Engineer: The target is an archaeal small nuclear ribonucleoprotein, or possibly one domain of it: MTFMDEYKPFDMIHKSLNKTVVIALKDGRFLKGRLIGYDTELNLSMDNAEIFNDEMKKKLGVVVIRKNNVISFTPGDTL

The starting design is a 75-residue minibinder: MSLFEKLEALNPDGQLFILSHKNYDIFFGRDLEDGEYFAFIARNSDDDEPNPPLAEFESKDKLEVINKIVEFLEQ

Backbone model:
């Protein structure tokens, strides 16, 4: 990722604060919840979080996700 | 601190923990719907390639889940 590409993720993530987002994880599961924070390392925190795939769903509460666990970030509620 | 001691010290009621141990990520939590403790084990990687889960554990007994994590990872 180039220097310019780092600033694009921050802007998209910042605009999603306090909104429901969906994060695709490297293990083939998804996290859905309200984005409540992020830091300069692109660690994300969410509340009202659920982890799920086609076969399972678990309600979790709060989660902190590091960028190395993430494949994609979907702003807004599409689920 | 041993892996067992790290996991035992965590309280996943209302929070999912994601820990790194060697080449693995450990997801450790409790499902708020049925109260079962659970874990997912995945290989960690710095690239964007998908890493399917290697193991999954669930139990109403927190220590049973922790013991299964330790047995799987510290062979």
């Amino acid at each position: 990722m180039t220097f310019m590409d780092e600033y694009k993720p921050f802007d998209m993530i910042h605009k999603s604060l306090n909104k429901t987002v969906v994060i695709a994880l490297k293990d083939g599961r998804f996290l859905k919840g309200r984005l409540i924070g992020y830091d300069t390392e692109l660690n994300l925190s969410m509340d009202n979080a659920e982890i799920f795939n086609d076969e399972m769903k678990k309600k979790l509460g709060v989660v902190v996700i590091r960028k190395n666990n993430v494949i994609s970030f979907t702003p807004g509620d599409t689920l | 601190m041993s892996l067992f001691e790290k996991l035992e010290a965590l309280n996943p009621d209302g929070q999912l923990f994601i820990l790194s141990h060697k080449n693995y990520d450990i997801f450790f939590g409790r499902d708020l719907e049925d109260g079962e403790y659970f874990a997912f084990i995945a290989r960690n990687s710095d690239d964007d390639e998908p890493n399917p889960p290697l193991a999954e554990f669930e139990s109403k007994d927190k220590l049973e889940v922790i013991n299964k994590i330790v047995e799987f990872l510290e062979q």

Where does it sit?

Analyst: Against the target's strands and neighboring loops. Binder Gly14, Gln15 and Leu16 form backbone hydrogen bonds with target Leu60 and Val62. Around this hydrophobic stretch, the binder also meets the target's charged Lys26, Asp27, Arg29, Lys58 and Lys59. All the structures and binding outcomes here come from computation, not experiment. Each round mutates the incumbent, meaning the best binder so far.

Engineer: What does Gln15 to Arg do, in a binder loop?

Analyst: Predicted affinity is far lower. Gln15 bonds to target Leu60 through its backbone, and the variant cannot be placed reliably. Arginine has the same backbone groups, so that contact doesn't explain the loss.

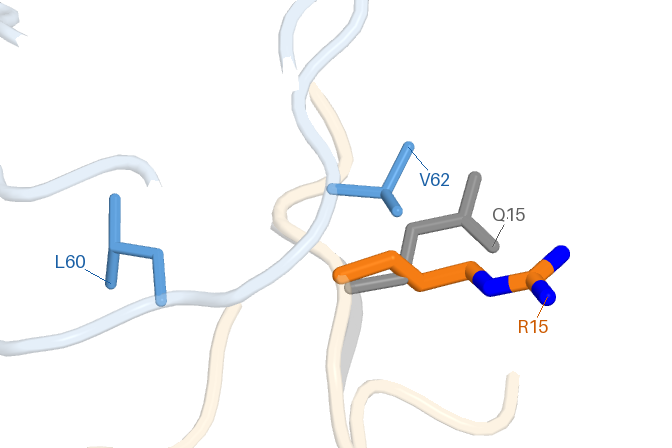
Gln15 to Arg near target Leu60 and Val62, with the old side chain gray, the new one orange and target residues blue. Dashes in these pictures mark polar contacts in a single prediction; the text goes by what most predictions agree on, which may be fewer bonds.

Engineer: How about Phe27 to Arg in the second strand, with Glu56 to Lys in the fourth?

Analyst: That is a poorer predicted binder. Phe27 only grazes the target, while Glu56 forms a salt bridge with target Arg29. The variant sits differently, with Arg27 against target Leu42 and near the like-charged Lys67, and Lys56 just brushing target Met4. Losing the bridge may contribute, but the two mutations aren't separated.

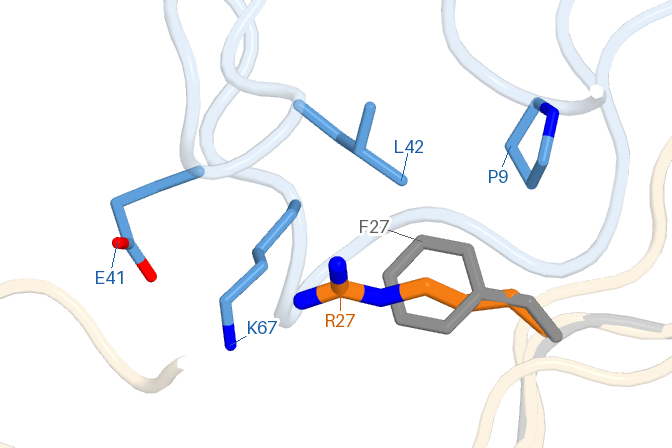
Phe27 to Arg near target Leu42 and Lys67, with the old binder laid onto the new pose.

Engineer: And Pro53 to Ala, in a loop?

Analyst: It is predicted to be tolerated, with about the same result as the incumbent, which stays. Proline rests against target Asp27, whereas alanine hardly reaches Asp27 or Arg29. That suggests the ring's contact adds little.

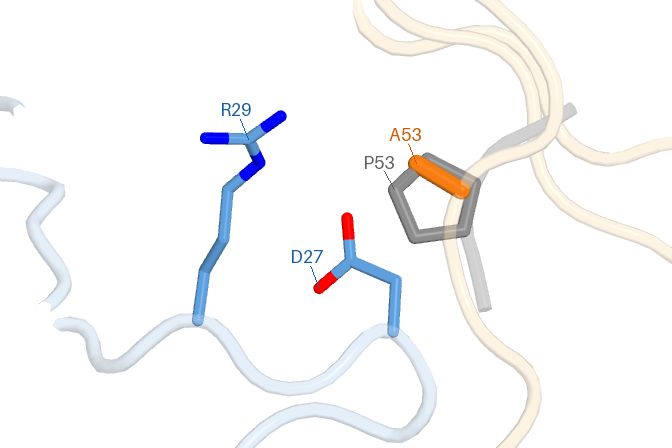
Pro53 to Ala beside target Asp27 and Arg29.

Engineer: What about Pro50 to Asp, in the same loop?

Analyst: It scores far below the incumbent. Pro50 lies against target Ile71, and with aspartate no dependable pose emerges. A charge is plausibly a poor partner for that hydrophobic side chain, and the loop may also miss proline's rigidity.

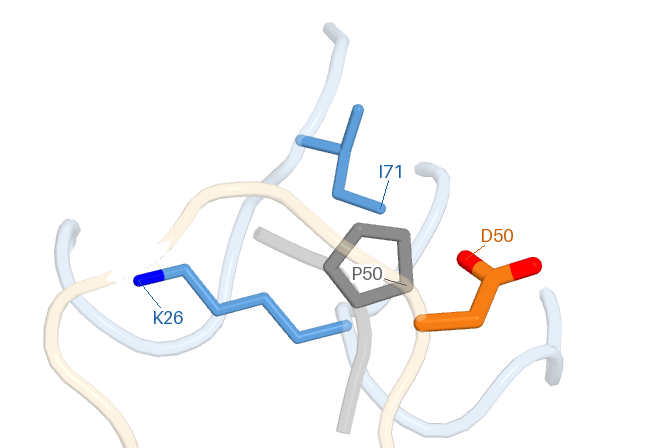
Pro50 to Asp with target Lys26 and Ile71.

Engineer: Suppose we combine Ile18 to Leu in the first strand with Asn51 to Thr in a loop.

Analyst: The pair makes a much poorer predicted binder. Ile18 lightly touches target Val63, Val64 and Asn69, and Asn51 shares a backbone hydrogen bond with target Lys26. The variant's placement is uncertain. Both mutations alter branching near the backbone, which could affect local shape, but neither can be singled out.

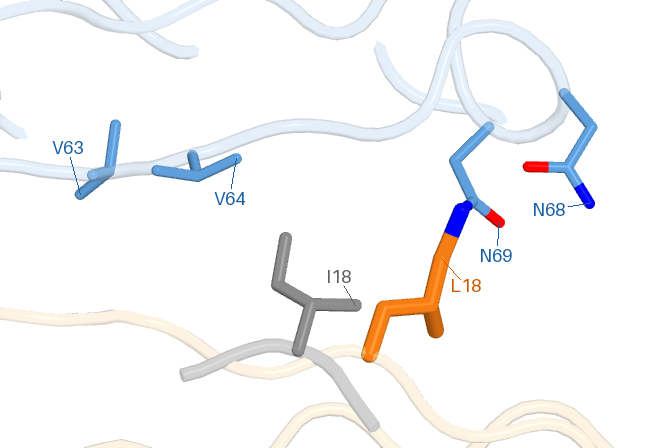
Ile18 to Leu near target Val63, Val64 and Asn69.

Engineer: What happens with Phe40 to Ile, in the third strand?

Analyst: It is predicted to be very damaging. The ring contacts target Arg29, Ile51, Met56 and Lys58, and the isoleucine variant finds no convincing position. The starting design may depend on that broad coverage, which a smaller side chain would struggle to supply.

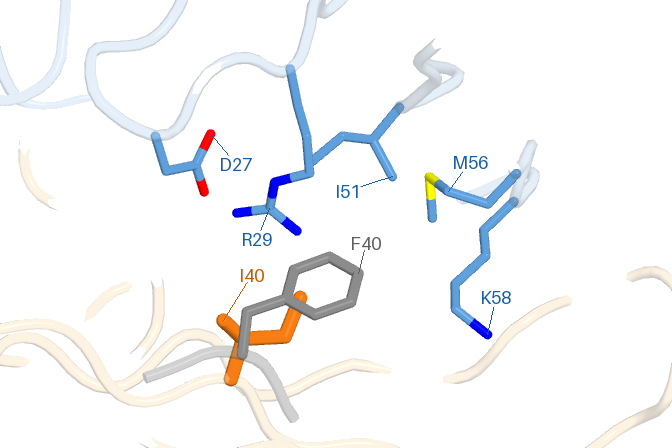
Phe40 to Ile among target Arg29, Ile51, Met56 and Lys58.

Engineer: Take two loop mutations together, Gln15 to Asp and Leu32 to Ile.

Analyst: Predicted affinity is much lower. Gln15 has its backbone bond to target Leu60, while Leu32 bonds to the backbone of target Lys59 and nestles against Lys59 and Leu60. Both mutations could disturb the hold on the same strand, but there is no trustworthy pose to show how.

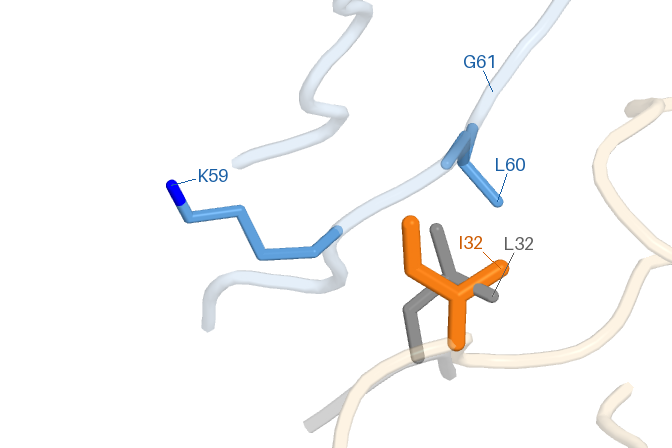
Leu32 to Ile beside target Lys59, Leu60 and Gly61.

Engineer: And Glu33 to Asp, one step along that loop?

Analyst: That scores far below the incumbent. Glu33 lies along target Lys59 and forms a salt bridge with it, whereas the variant has no clear binding position. Aspartate keeps the charge but is one carbon shorter, so reach may matter in this design.

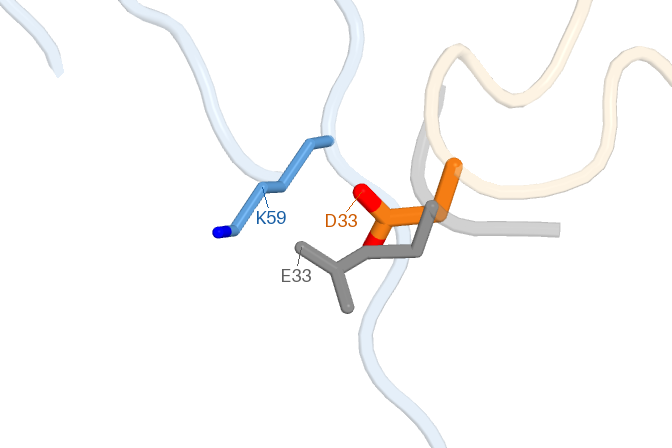
Glu33 to Asp beside target Lys59.

Engineer: What does Ala42 to Met do, in the third strand?

Analyst: It gives a better predicted binder and becomes the incumbent. Alanine scarcely reaches target Asp27, but methionine packs against both Lys26 and Asp27. Binder Phe27 also gains contact with target Asn69. The long, flexible side chain probably fills space that alanine leaves open, since even charged residues offer carbon atoms to pack against.

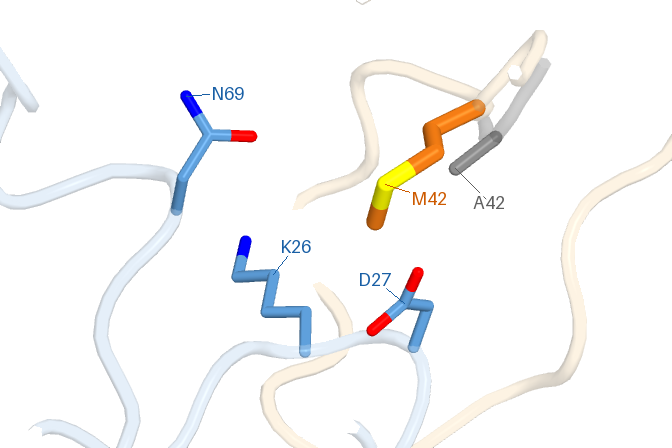
Ala42 to Met with target Lys26, Asp27 and Asn69.

Engineer: With Met42 carried forward, what about Phe38 to Trp in the third strand and Glu58 to Arg in the fourth?

Analyst: Predicted affinity is far lower. Phe38 sits against target Lys58 and Leu60, and binder Glu58 forms a salt bridge with that lysine. The variant relocates, putting Trp38 against target Lys8 and Pro9, and Arg58 near the positive charge of Lys8. Added bulk, reversed charge or both could disfavor the original site.

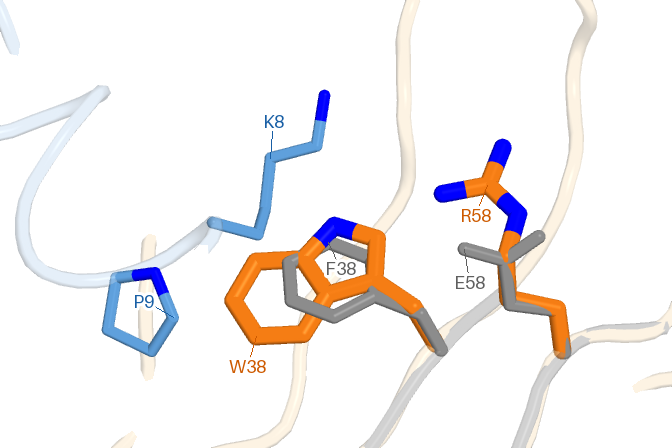
Phe38 to Trp and Glu58 to Arg near target Lys8 and Pro9, with the old binder laid onto the new pose.

Engineer: How do Gln15 to Gly and Glu56 to Asp fare together?

Analyst: They are predicted to be strongly damaging. In this incumbent, Gln15 touches target Val62 as well as bonding to Leu60, and Glu56 pairs with target Arg29. The variant can't be positioned with confidence. Glycine might loosen the loop, or aspartate might fall short of the arginine.

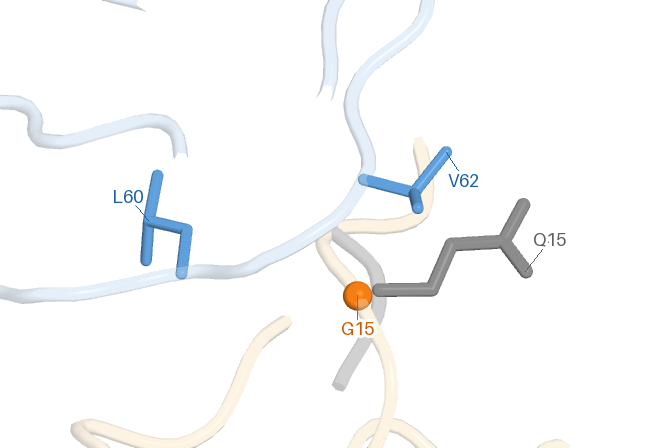
Gln15 to Gly near target Leu60 and Val62.

Engineer: What about Leu16 to Asp, at the neighboring loop position?

Analyst: It is a far poorer predicted binder. Leu16 tucks against target Leu60 and Val63 and makes a backbone bond to Val62. With aspartate, no reliable complex is modelled. The likely cost is putting a charge on a hydrophobic patch, where it would shed water without gaining a partner.

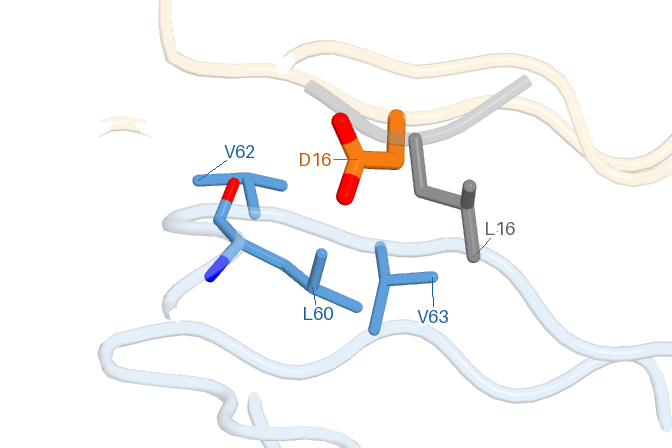
Leu16 to Asp with target Leu60, Val62 and Val63.

Engineer: And Phe27 to Leu on its own?

Analyst: It scores far below the incumbent. Phenylalanine leans on target Asn69, while leucine loses that contact and only skims target Leu25 and Ile51. Hydrophobic character alone seems insufficient here, and the ring's size or flat face may be what counts.

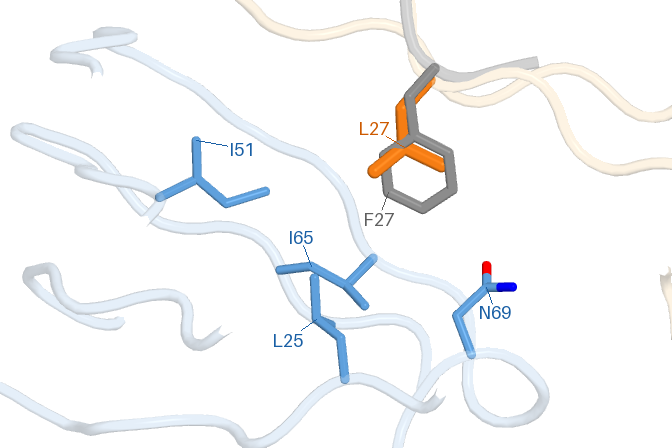
Phe27 to Leu with target Leu25, Ile51, Ile65 and Asn69.

Engineer: What comes of Phe40 to Tyr with the loop mutation Asp48 to Glu?

Analyst: Predicted affinity is lower. Phe40 contacts target Arg29 and Lys58, but Tyr40 meets a different patch, target Tyr7 and Pro9. Asp48 has only a glancing contact with target Ile71, and Glu48 has no consistent partner. The added hydroxyl could favor another placement, though this round doesn't isolate it.

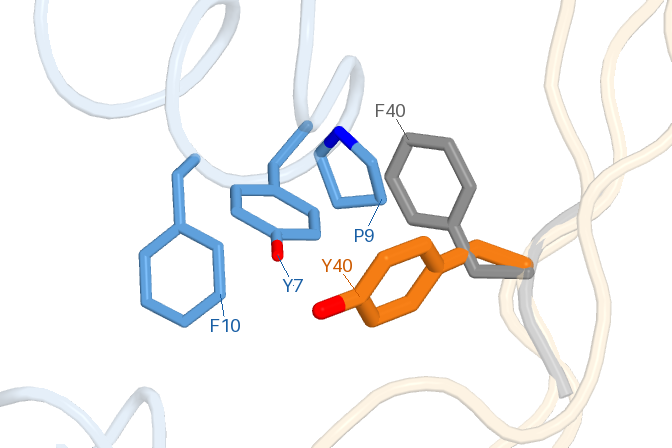
Phe40 to Tyr near target Tyr7, Pro9 and Phe10, with the old binder laid onto the new pose.

Engineer: How about Gly14 to Ala and Asp47 to Tyr, both in loops?

Analyst: That is a much poorer predicted binder. Gly14 bonds to the backbone of target Val62, and Asp47 just brushes target Lys26. The variant's pose is unresolved. Glycine may allow a close approach or a backbone shape that alanine cannot, but the bulky tyrosine could also be responsible.

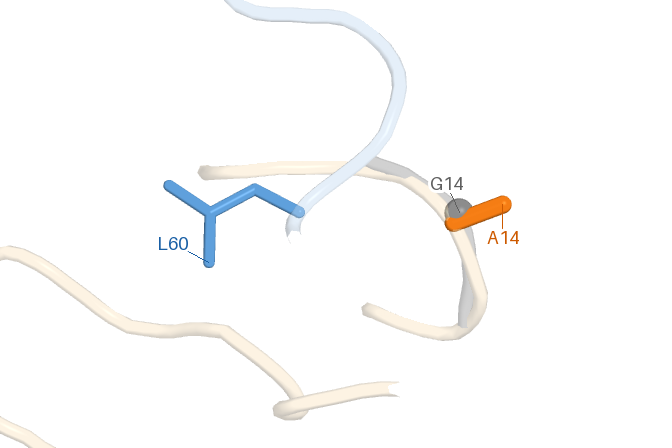
Gly14 to Ala near target Leu60, with the variant laid onto the earlier design's pose.

Engineer: And Gln15 to Trp with Glu56 to Arg?

Analyst: The combination scores far below the incumbent. No credible pose replaces the one in which Gln15 meets target Leu60 and Val62 and Glu56 pairs with target Arg29. Arginine facing arginine would be expected to repel, although tryptophan's bulk is another possible cause.

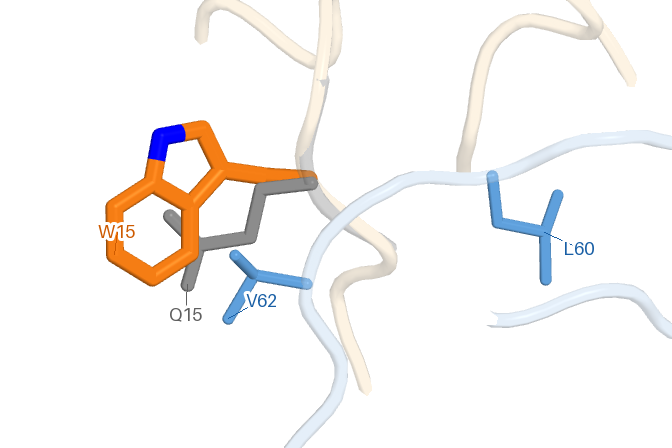
Gln15 to Trp near target Leu60 and Val62, with the variant laid onto the earlier design's pose.

Engineer: What does Leu16 to Met do?

Analyst: Predicted affinity is about unchanged, so the incumbent keeps leucine. Methionine preserves both the packing against target Leu60 and Val63 and the backbone bond to Val62. Set beside the aspartate result, this suggests the position needs a hydrophobic side chain but allows some freedom of shape.

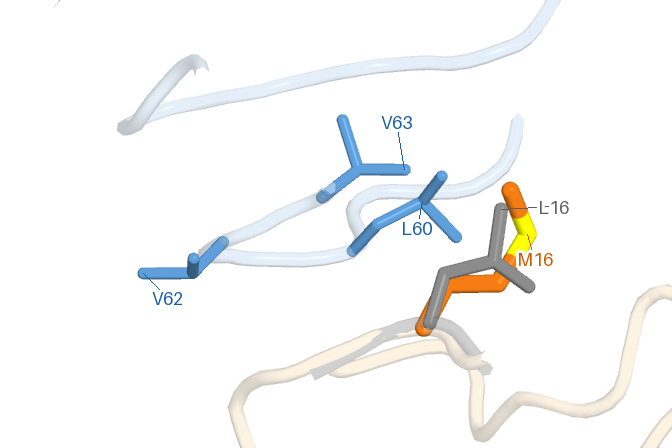
Leu16 to Met with target Leu60, Val62 and Val63.

Engineer: What about Asn51 to Glu?

Analyst: It is predicted to be advantageous and joins Met42 in the incumbent. The backbone bond to target Lys26 persists, and the gains appear elsewhere. Binder Phe27 packs against target Ile65, binder Asn44 hydrogen-bonds to target Asn68, and binder Asp47 forms a salt bridge with target Lys26. Glutamate may act indirectly, by shifting how its loop sits.

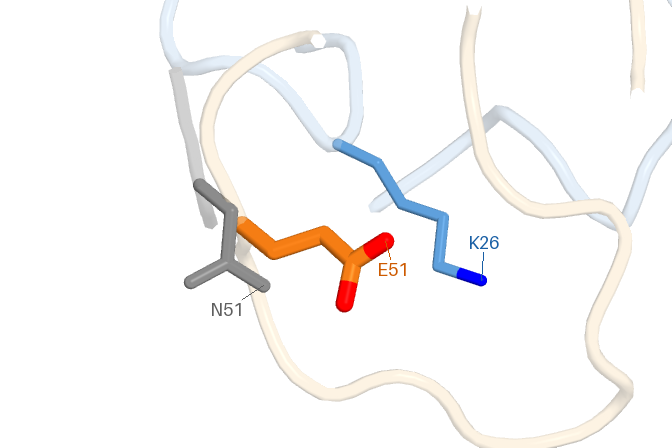
Asn51 to Glu beside target Lys26.

Engineer: On that incumbent, what happens with Gln15 to Arg and Phe40 to Ile together?

Analyst: Predicted affinity is higher, and both are kept. Arg15 retains the backbone bond to target Leu60 but loses glutamine's contact with Val62. Ile40 still meets target Arg29 but loses the ring's contact with target Ile51. These contacts don't explain the gain. Each mutation alone is predicted to be very damaging in the starting design, so their effect appears to depend on each other, on Met42 and Glu51, or on both.

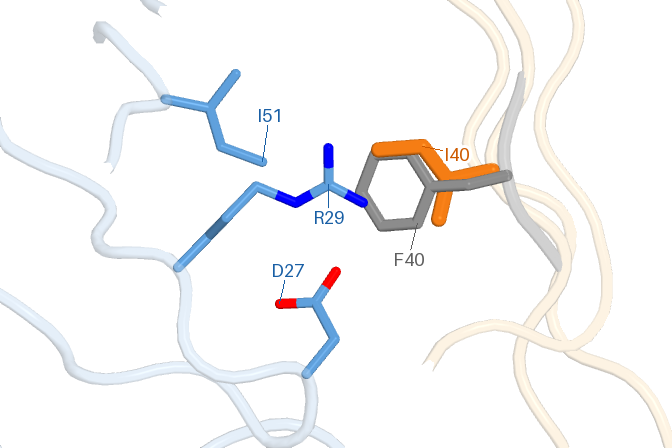
Phe40 to Ile with target Asp27, Arg29 and Ile51.

Engineer: Which design is best overall?

Analyst: The one carrying Gln15 to Arg, Phe40 to Ile, Ala42 to Met and Asn51 to Glu. It is a far better predicted binder than the start, and its interface is modelled with confidence. Its sequence is: MSLFEKLEALNPDGRLFILSHKNYDIFFGRDLEDGEYFAIIMRNSDDDEPEPPLAEFESKDKLEVINKIVEFLEQ

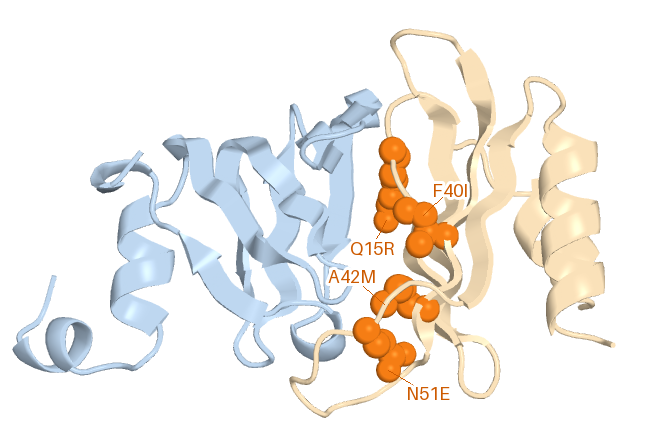
The whole final complex, with the target pale blue, the binder pale orange and side chains that differ from the start as orange spheres.

Engineer: So what does this target want from a binder?

Analyst: The predictions favor backbone hydrogen bonds from binder positions 14 to 16 and 32 to target Lys59, Leu60 and Val62, backed by hydrophobic packing. Leucine or methionine suits position 16, while binder Leu32 and Phe38 also cover target Leu60. They favor phenylalanine at 27, against target Ile65 and Asn69, and methionine's reach at 42, against target Lys26 and Asp27.

Around that center, the favored design uses acids, with binder Asp47, Glu56 and Glu58 pairing with target Lys26, Arg29 and Lys58 respectively, though no single mutation isolates those bridges. Glutamate is also favored at 51, and the binder's polar Ser20, Asp25 and Asn44 supply hydrogen bonds to the patch formed by target Arg66, Asn68 and Asn69.

The predictions argue against aspartate at binder positions 16, 33 or 50, against leucine at 27 and, less directly, against positive charges at 56 or 58. Positions 15 and 40 depend on context, with arginine and isoleucine favored only as a pair in the design that already has Met42 and Glu51.